Designing a minibinder for a PIN domain-containing protein from Methanosarcinales

The starting design is a 71-residue minibinder that lays its second helix against the target, a PIN domain-containing protein from Methanosarcinales. Every structure and binding outcome here is a computer prediction, not a measurement.

Target sequence: MKKDLSAYPGVVVDTGVWIEYFLETTLGRKFKEKIVESRISIYISETVVSEIFYVFCRQKGFQEAKKKINMVLDGAEVIEGREIQMIAGKYKCERAISLSDCFTMAVSKSIGSPALFKEEEEILLEINKKAFDVELFFLENI

Starting binder sequence: QEDLSEEEIREYMRRFRRRYRRRDDDDDDDITDDDYFFALLIFKRLLRQGMDPEEALREAARKLGLRPRDQ

In silico complex, binder last:
Amino acid sequence: MKKDLSAYPGVVVDTGVWIEYFLETTLGRKFKEKIVESRISIYISETVVSEIFYVFCRQKGFQEAKKKINMVLDGAEVIEGREIQMIAGKYKCERAISLSDCFTMAVSKSIGSPALFKEEEEILLEINKKAFDVELFFLENI
Amino acid sequence: QEDLSEEEIREYMRRFRRRYRRRDDDDDDDITDDDYFFALLIFKRLLRQGMDPEEALREAARKLGLRPRDQ
């Protein structure tokens, strides 16, 4: 049974989802449509800011990357702090996923909102070993 | 929570679409789909912070550089 993301008051959105949105892919439009049809509030980790920046800086230069970051920061709430750092470190200690993914999961754990990722092989492999203690959605499946 | 329903949010966003324009050129100047998407995100964030809905719409428009229709 597919869970309905729109049933939650908020979602923590990982970098890969933002990239799909800004590149206007089919998955990016799916994200846009899902959010537009819902009350969902958007949260991000602080590492998402750096990742969006470097991806679009490489593609389109500093000024366009800065514009995209400002758009995201206006619409999404950054959740940060020492608790987030400690939880992210714990996930990195226990799981074979990127530190950035650990930060997204740490925000999810801290605020009690699901996390939204693009499907990543590393995350799927870790789920098969042991379920995560947070609710996970994949953009492919919403 | 400040408890606007999904339908109430849609109604405010319909007002937003009617009230604001993007001055990129001299054509129709309706707001873009991206303007709408980010306005919605900003609106919801400001509501969560306790802002009055009408004030939140104005602030969303300001942050996006949009201008009122029919001054």

On that helix, Phe37 and Phe38 meet a largely hydrophobic target surface that includes Trp18, Tyr21, Phe22, Phe31, Ile35 and Met71. Further along, the binder's Lys44, Arg45 and Arg48 reach the target's backbone and polar side chains, while its N-terminal region lies beside target Arg39. Each step makes substitutions in the working design, the best binder so far, and is judged against it.

Step 1. Problem: Binder Glu6, in the first helix, rests against target Ser38 and Arg39, and Leu40, in the second, against target Val36. Is the binder improved by p.Glu6Asp with p.Leu40Met? Solution: It appears not; predicted binding worsens. Asp6 forms a salt bridge with target Arg39 and Met40 keeps the old contact, but binder Leu41 loses its packing on target Ile42. That loss may outweigh the new charge pair.

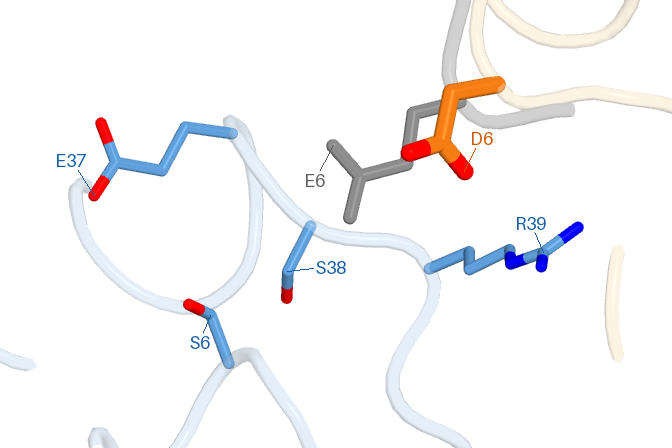
The p.Glu6Asp site near target Ser38 and Arg39, with the old side chain gray, the new one orange and target residues blue. Only one of the repeated predictions is pictured each time, with dashes for its possible hydrogen bonds; the discussion ignores those that don't recur across predictions.

Step 2. Problem: Binder Asp34 bonds to target Tyr21 and Lys32, Phe38 sits among aromatic rings, and Lys44 and Arg45 hydrogen-bond to target backbone. What is the predicted effect of p.Asp34Asn, p.Phe38Trp, p.Lys44Leu and p.Arg45Met together? Solution: Strongly negative. The model finds no reliable binding position. Leucine and methionine side chains cannot donate hydrogen bonds, and tryptophan may be too bulky, but their shares of the loss cannot be separated.

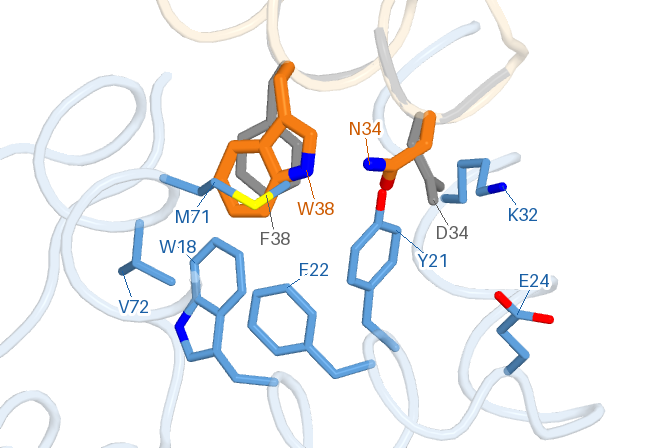
The p.Phe38Trp and p.Asp34Asn sites, overlaid on the earlier pose, with target Trp18, Tyr21, Phe22 and Lys32.

Step 3. Problem: Binder Gln1 has no lasting target contact, and Ile42, on the second helix, leans on target Asp74. Is the variant with p.Gln1Leu and p.Ile42Leu predicted to be a stronger binder? Solution: No, it binds about as well in the model. Leu1 reaches target Arg39, and Leu42 keeps the contact with Asp74, as suits a side chain of similar size and character. Neither is kept.

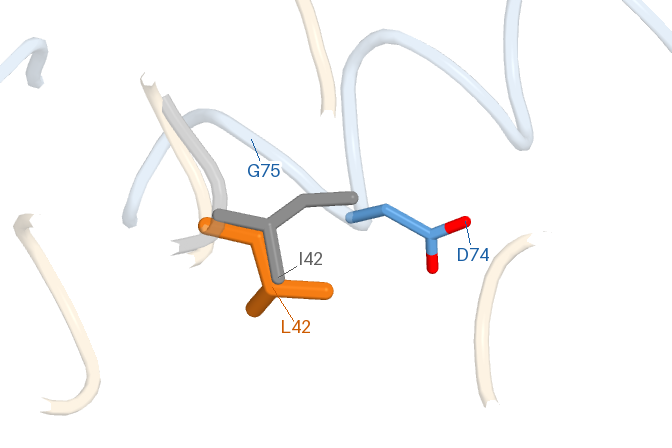
The p.Ile42Leu site beside target Asp74 and Gly75.

Step 4. Problem: Binder Gln1 is free of the target, while Lys44 hydrogen-bonds to the backbone of target Ser38 and Ile40. Are p.Gln1Asn and p.Lys44Arg likely to hurt the interaction? Solution: No, it probably stays the same. Asn1 also remains free, and Arg44 bonds to the backbone of target Ile35, Val36 and Ser38. Either basic side chain seems able to serve these carbonyls where a target helix ends. The working design stands.

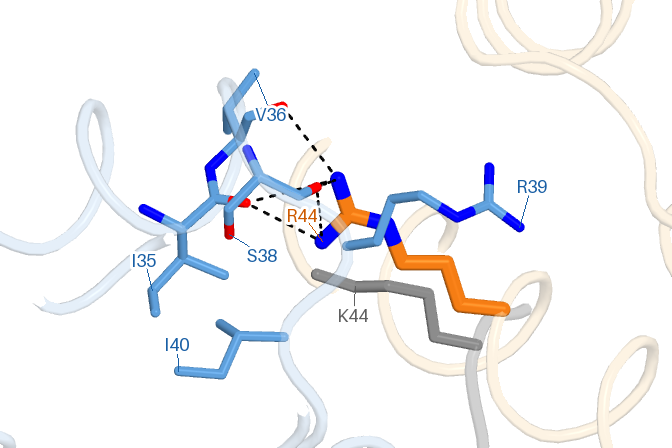
The p.Lys44Arg site with target Ile35, Val36, Ser38 and Ile40.

Step 5. Problem: Binder Phe37 nestles among target Tyr21, Phe31, Lys32 and Ile35, and Lys44 binds the target's loop. True or false: the variant with p.Phe37Tyr and p.Lys44Pro is predicted to bind less tightly. Solution: True, and by a wide margin, with no dependable placement on the target. Proline removes the hydrogen-bond donor and probably distorts the helix, which could explain the result whatever the tyrosine does.

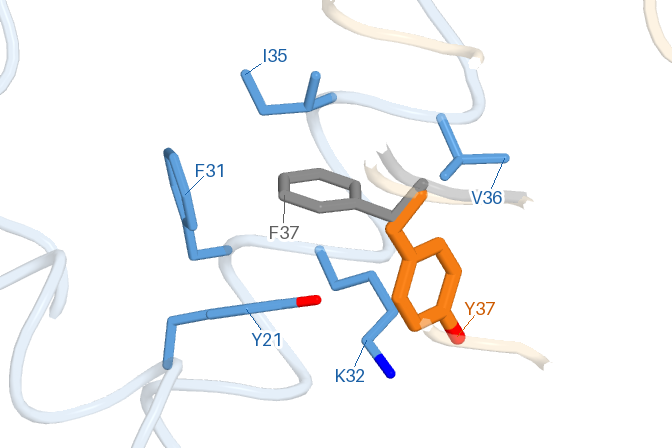
The p.Phe37Tyr site, overlaid on the earlier pose, with target Tyr21, Phe31, Lys32 and Ile35.

Step 6. Problem: Binder Leu4 and Glu6 touch target Arg39, Phe38 contacts target Trp18, Tyr21, Phe22 and Met71, and Leu40 meets target Val36. Do p.Leu4Ile, p.Glu6Ser, p.Phe38Tyr and p.Leu40Met improve complementarity? Solution: No, predicted binding worsens greatly, and the bound arrangement becomes uncertain. A hydroxyl in the hydrophobic pocket is a plausible cause, though Met40 also featured in the weaker variant of step 1.

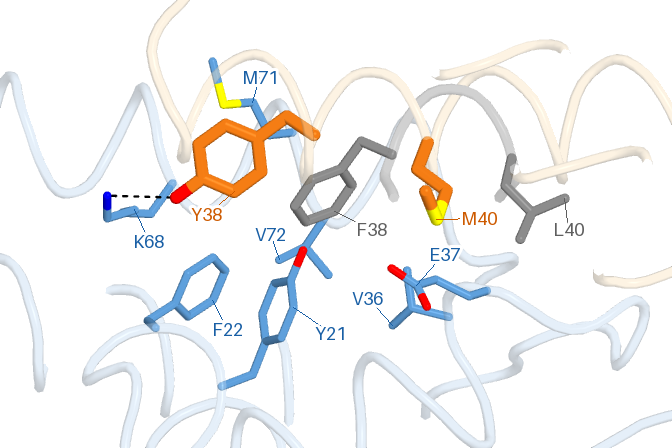
The p.Phe38Tyr and p.Leu40Met sites with target Tyr21, Phe22, Val36 and Met71.

Step 7. Problem: On the binder's second helix, Ala39 has no regular target partner, and Lys44 bonds to the backbone of target Ser38 and Ile40. Is the binder improved by p.Ala39Gly with p.Lys44Arg? Solution: It appears so; predicted binding strengthens, and both are carried forward. Arg44 keeps those bonds and adds the backbone of target Ile35. Binder Phe37 now reaches target Val36, and Phe38 target Val72. Gly39 makes no contact, but since Arg44 brought no gain in step 4, the glycine may help the helix settle.

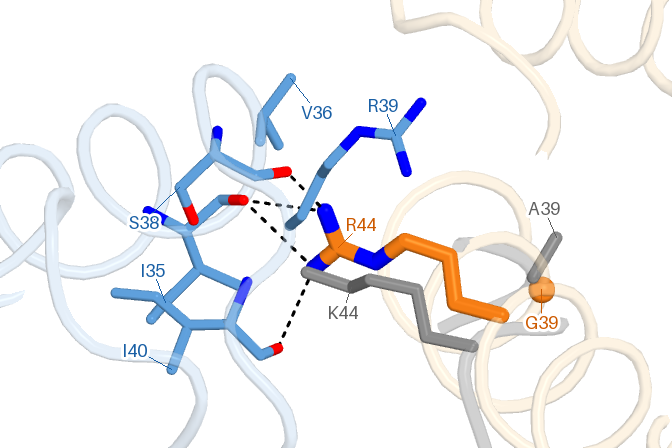
The p.Lys44Arg and p.Ala39Gly sites with target Ile35, Ser38, Arg39 and Ile40.

Step 8. Problem: Binder Asp33 now forms a salt bridge with target Lys32, and Phe37 lies between target Tyr21, Phe31 and Ile35. What is the predicted effect of p.Asp33Tyr with p.Phe37Met? Solution: Sharply negative. No trustworthy complex emerges. The pair removes a charge partner and trades a rigid ring for a flexible chain, and either could loosen this end of the helix.

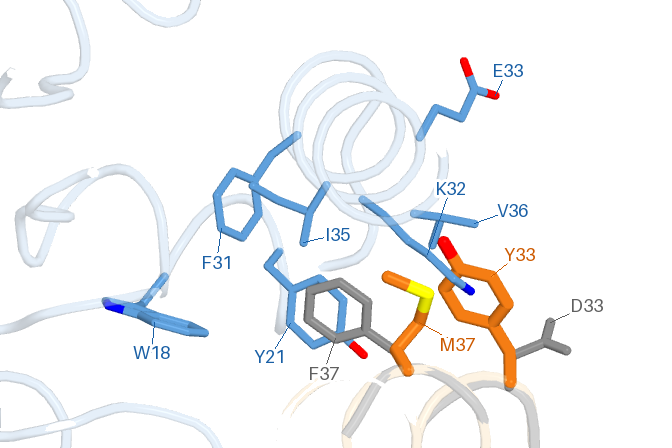
The p.Phe37Met and p.Asp33Tyr sites, overlaid on the earlier pose, with target Tyr21, Phe31, Lys32 and Ile35.

Step 9. Problem: Binder Arg23, in a loop, makes no consistent target contact, while Arg48 hydrogen-bonds to target Ser41 and pairs with Glu77. Is the variant with p.Arg23Ala and p.Arg48Lys predicted to be a stronger binder? Solution: No, it is expected to bind about as well. Lys48 keeps the hydrogen bond but drops the salt bridge, suggesting that this charge pair is dispensable. Neither substitution is adopted here.

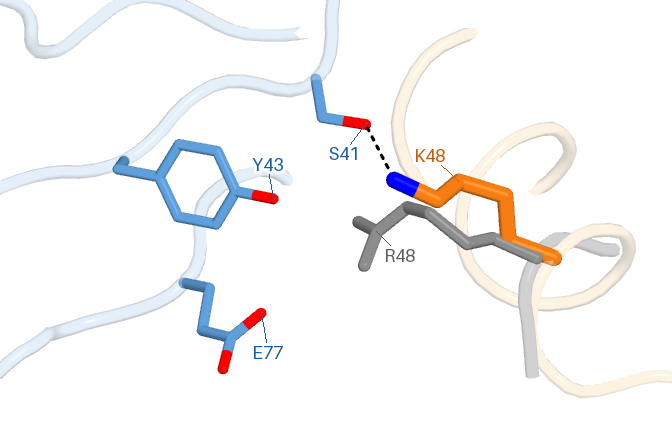
The p.Arg48Lys site with target Ser41, Tyr43 and Glu77.

Step 10. Problem: Binder Ser5 only grazes target Arg39, whereas Phe38 is surrounded by target Trp18, Tyr21, Phe22, Met71 and Val72. Are p.Ser5Ala and p.Phe38Tyr likely to hurt the interaction? Solution: Yes, they likely hurt it badly, leaving the model unsure where the binder sits. With Ser5 so peripheral, suspicion falls on Tyr38, as in step 6. The pocket may offer neither room nor a partner for its hydroxyl.

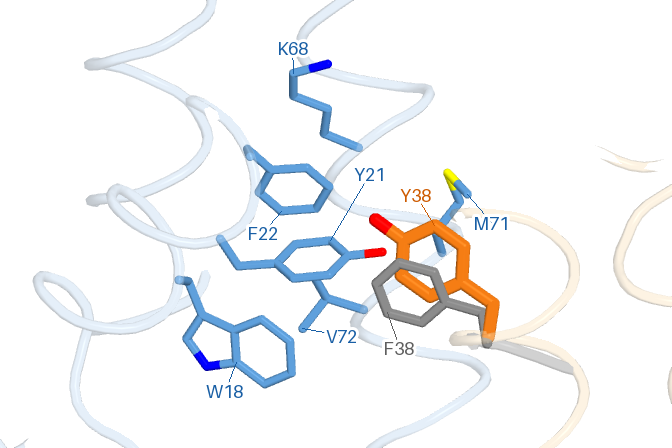
The p.Phe38Tyr site, overlaid on the earlier pose, with target Trp18, Tyr21, Phe22, Met71 and Val72.

Step 11. Problem: Binder Glu6 touches target Arg39, Asp34 and Phe37 both contact target Tyr21, and Ile42 meets target Asp74. True or false: the variant with p.Glu6Asp, p.Asp34Glu, p.Phe37His and p.Ile42Val is predicted to bind less tightly. Solution: True, far less tightly, with no credible docking. Histidine is smaller and more polar than phenylalanine and may suit that hydrophobic site poorly, although the other substitutions cloud the picture.

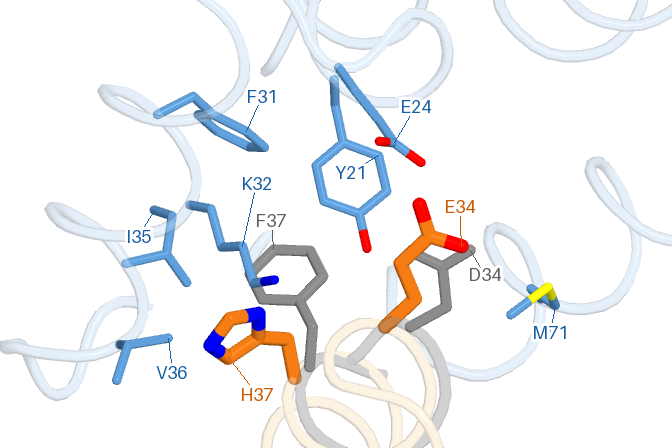
The p.Phe37His and p.Asp34Glu sites, overlaid on the earlier pose, with target Tyr21, Phe31, Lys32 and Ile35.

Step 12. Problem: Binder Glu6 lies against target Arg39, and Ile42 against target Asp74. Do p.Glu6Arg and p.Ile42Leu improve complementarity? Solution: No, predicted binding is essentially unchanged, so neither is kept. Arg6 bonds to the backbone of target Glu37, and Leu42 again preserves the old contact. Tolerance of a reversed charge suggests that binder position 6 contributes little electrostatically.

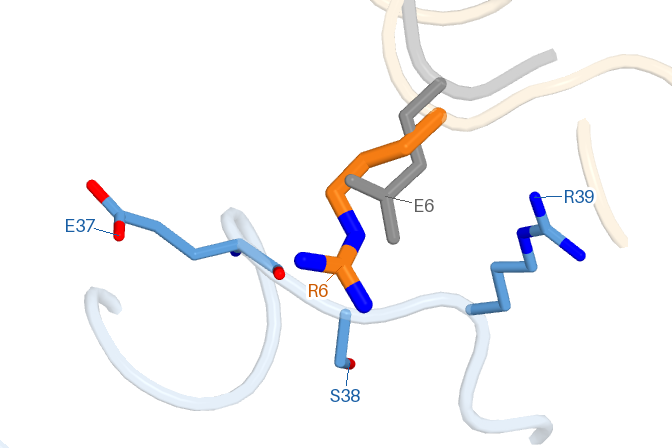
The p.Glu6Arg site with target Glu37, Ser38 and Arg39.

Step 13. Problem: Binder Phe37 fits against target Tyr21, Phe31, Lys32, Ile35 and Val36, and Ile42 rests on target Asp74. Is the binder improved by p.Phe37Trp with p.Ile42Lys? Solution: It appears not; predicted binding worsens severely, and the model cannot place the binder with assurance. Lysine could in principle pair with the aspartate, but the larger ring may crowd its site, or the lost isoleucine packing may matter.

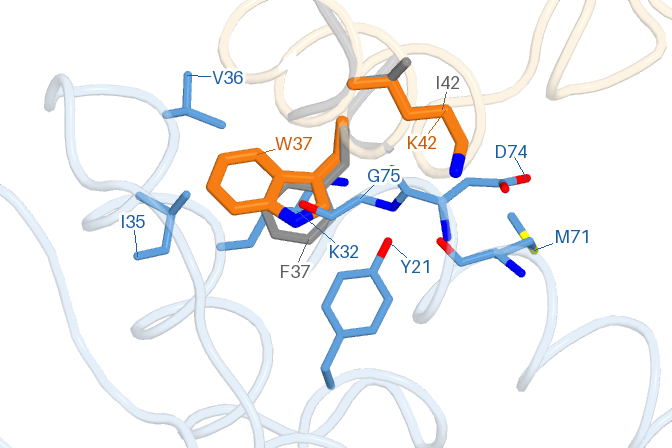
The p.Phe37Trp and p.Ile42Lys sites, overlaid on the earlier pose, with target Tyr21, Ile35, Val36 and Asp74.

Step 14. Problem: Binder Tyr36, which began against target Val36, no longer has a stable contact, and Arg48 engages target Ser41 and Glu77. What is the predicted effect of p.Tyr36Glu with p.Arg48Lys? Solution: Positive, and both join the working design. Glu36 has no target partner, and Lys48 retains only the bond to Ser41. Because Lys48 brought no gain in step 9, Glu36 may be responsible, but the contacts do not explain the improvement.

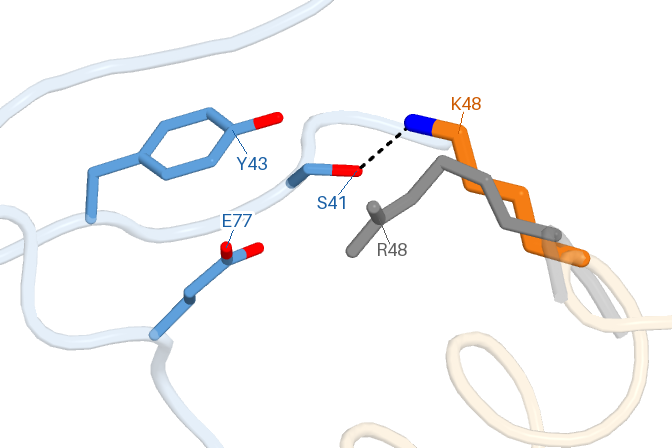
The p.Arg48Lys site near target Ser41, Tyr43 and Glu77.

Step 15. Problem: Binder Ser5 brushes target Arg39, Phe37 occupies its hydrophobic site, Leu41 contacts target Ile42 and Gly75, and Arg45 bonds to the backbone of target Asp74 and Ala76. Is the variant with p.Ser5Glu, p.Phe37Trp, p.Leu41Asn and p.Arg45Met predicted to be a stronger binder? Solution: No, it is a much weaker one in the model, lacking any well-defined bound position. Crowding, a polar group in place of leucine and lost hydrogen bonds could all contribute.

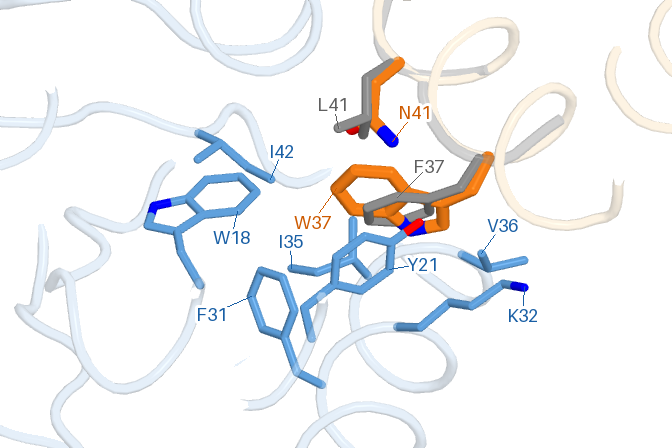
The p.Phe37Trp and p.Leu41Asn sites, overlaid on the earlier pose, with target Tyr21, Phe31, Ile35 and Ile42.

Step 16. Problem: Binder Asp30 and Asp52 lie in loops, without persistent target contacts. Are p.Asp30Pro and p.Asp52Glu likely to hurt the interaction? Solution: No, it probably stays the same. The new residues also stay clear of the target, and a loop generally accommodates proline more readily than a helix does. Neither is carried forward.

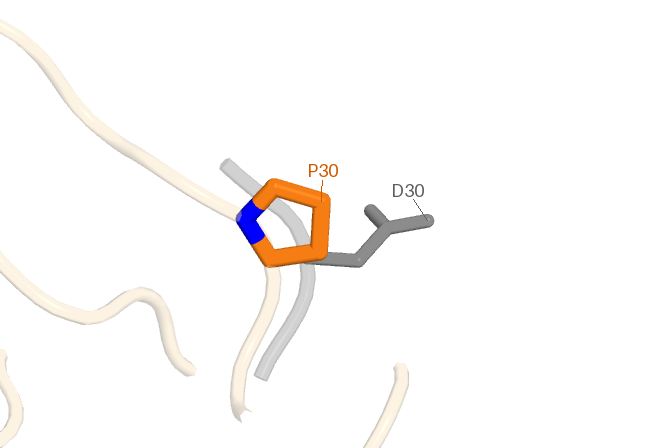
The p.Asp30Pro site, with no target residue near enough to be drawn.

Step 17. Problem: Binder Glu6 skims target Arg39, Tyr12 and Gly65 have no regular target partners, and Asp34 hydrogen-bonds to target Tyr21 and touches Met71. True or false: the variant with p.Glu6Ala, p.Tyr12Ala, p.Asp34Glu and p.Gly65Glu is predicted to bind less tightly. Solution: False; it is predicted to bind more tightly and becomes the working design. Glu34 gives up the hydrogen bond but lies against target Tyr21, Phe22 and Met71 and forms a salt bridge with Lys68. The other new residues add no contacts. Glutamate's longer reach is a plausible reason, though it is never tested alone and was also present in the much weaker variant of step 11.

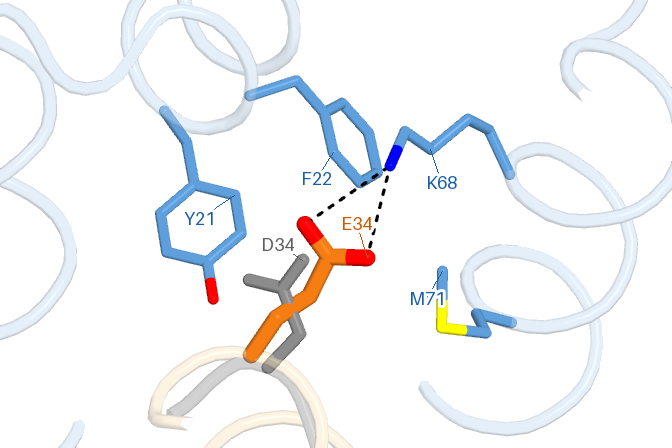
The p.Asp34Glu site with target Tyr21, Phe22, Lys68 and Met71.

Step 18. Problem: Binder Ser5 makes glancing contact with target Arg39, and Arg19, in the first helix, has no lasting contact. Do p.Ser5Thr and p.Arg19Lys improve complementarity? Solution: No, predicted binding is about unchanged. Thr5 is just as marginal and Lys19 finds no partner, so these conservative substitutions presumably offer the target nothing new. Neither is kept.

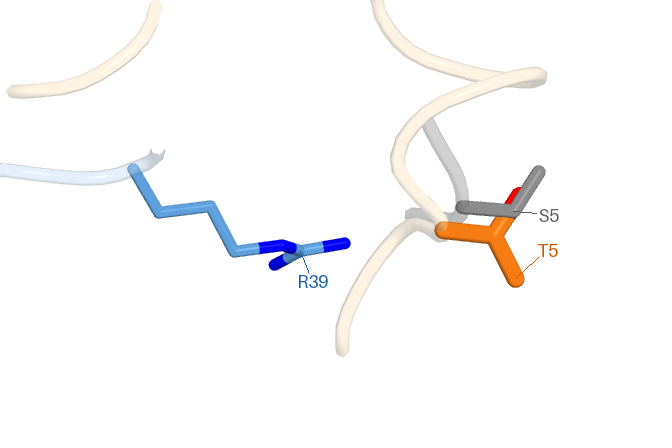
The p.Ser5Thr site beside target Arg39.

Step 19. Problem: Binder Ser5 sits at the fringe of the interface by target Arg39, and Phe16, in the first helix, does not engage the target. Is the binder improved by p.Ser5Thr with p.Phe16Leu? Solution: It appears not; predicted binding hardly changes. Thr5 again only grazes the arginine and Leu16 makes no stable contact, which probably explains the indifference. The working design stands.

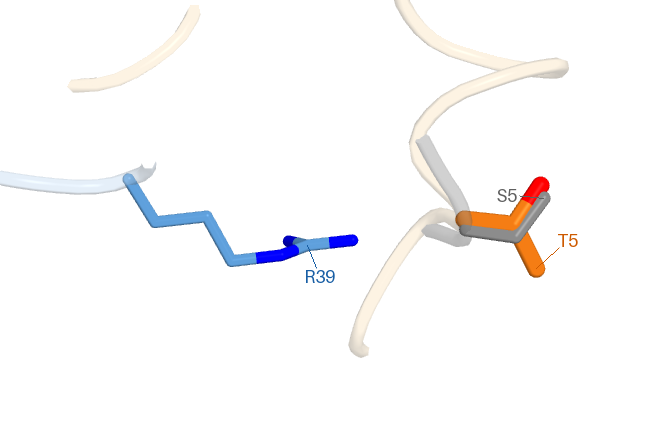
The p.Ser5Thr site with target Arg39.

The best design overall comes from step 17. It carries p.Glu6Ala, p.Tyr12Ala, p.Asp34Glu, p.Tyr36Glu, p.Ala39Gly, p.Lys44Arg, p.Arg48Lys and p.Gly65Glu. It is predicted to bind far better than the starting design, and its interface is modelled with confidence.

Final binder sequence: QEDLSAEEIREAMRRFRRRYRRRDDDDDDDITDEDEFFGLLIFRRLLKQGMDPEEALREAARKLELRPRDQ

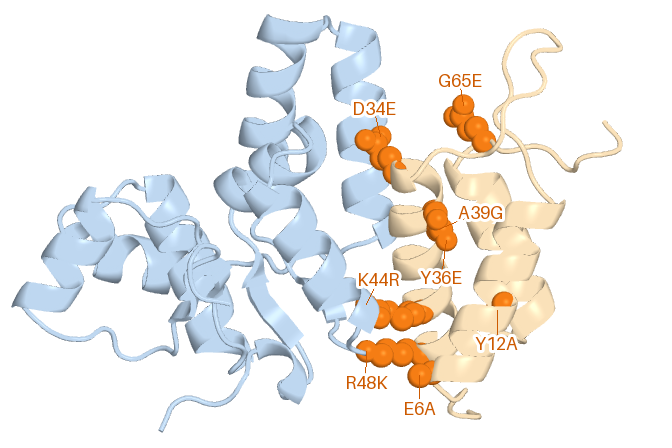
The whole final complex, with the target pale blue, the binder pale orange and side chains that differ from the start as orange spheres.

For this target, the predictions favor a helix anchored by phenylalanines at binder positions 37 and 38, the first against target Tyr21, Phe31 and Ile35, the second against target Trp18, Phe22, Met71 and Val72. Aliphatic side chains continue that face, with binder Leu40 on target Val36, Leu41 on target Ile42, and isoleucine or leucine at binder position 42 on target Asp74.

Around this core, the predictions favor long charged side chains. Binder Glu34 reaches target Lys68, Arg44 and Arg45 donate hydrogen bonds to exposed target backbone, and Lys48 bonds to target Ser41. Binder Glu36 and Gly39 accompany predicted gains without steady target contacts, while the N-terminal region tolerates several substitutions.

The predictions argue against replacing either phenylalanine, even with another aromatic residue, and against putting proline in the binding helix or removing the hydrogen-bond donors at binder positions 44 and 45. Every such variant fares far worse in the model, though always with other substitutions present, so the part played by each remains an inference.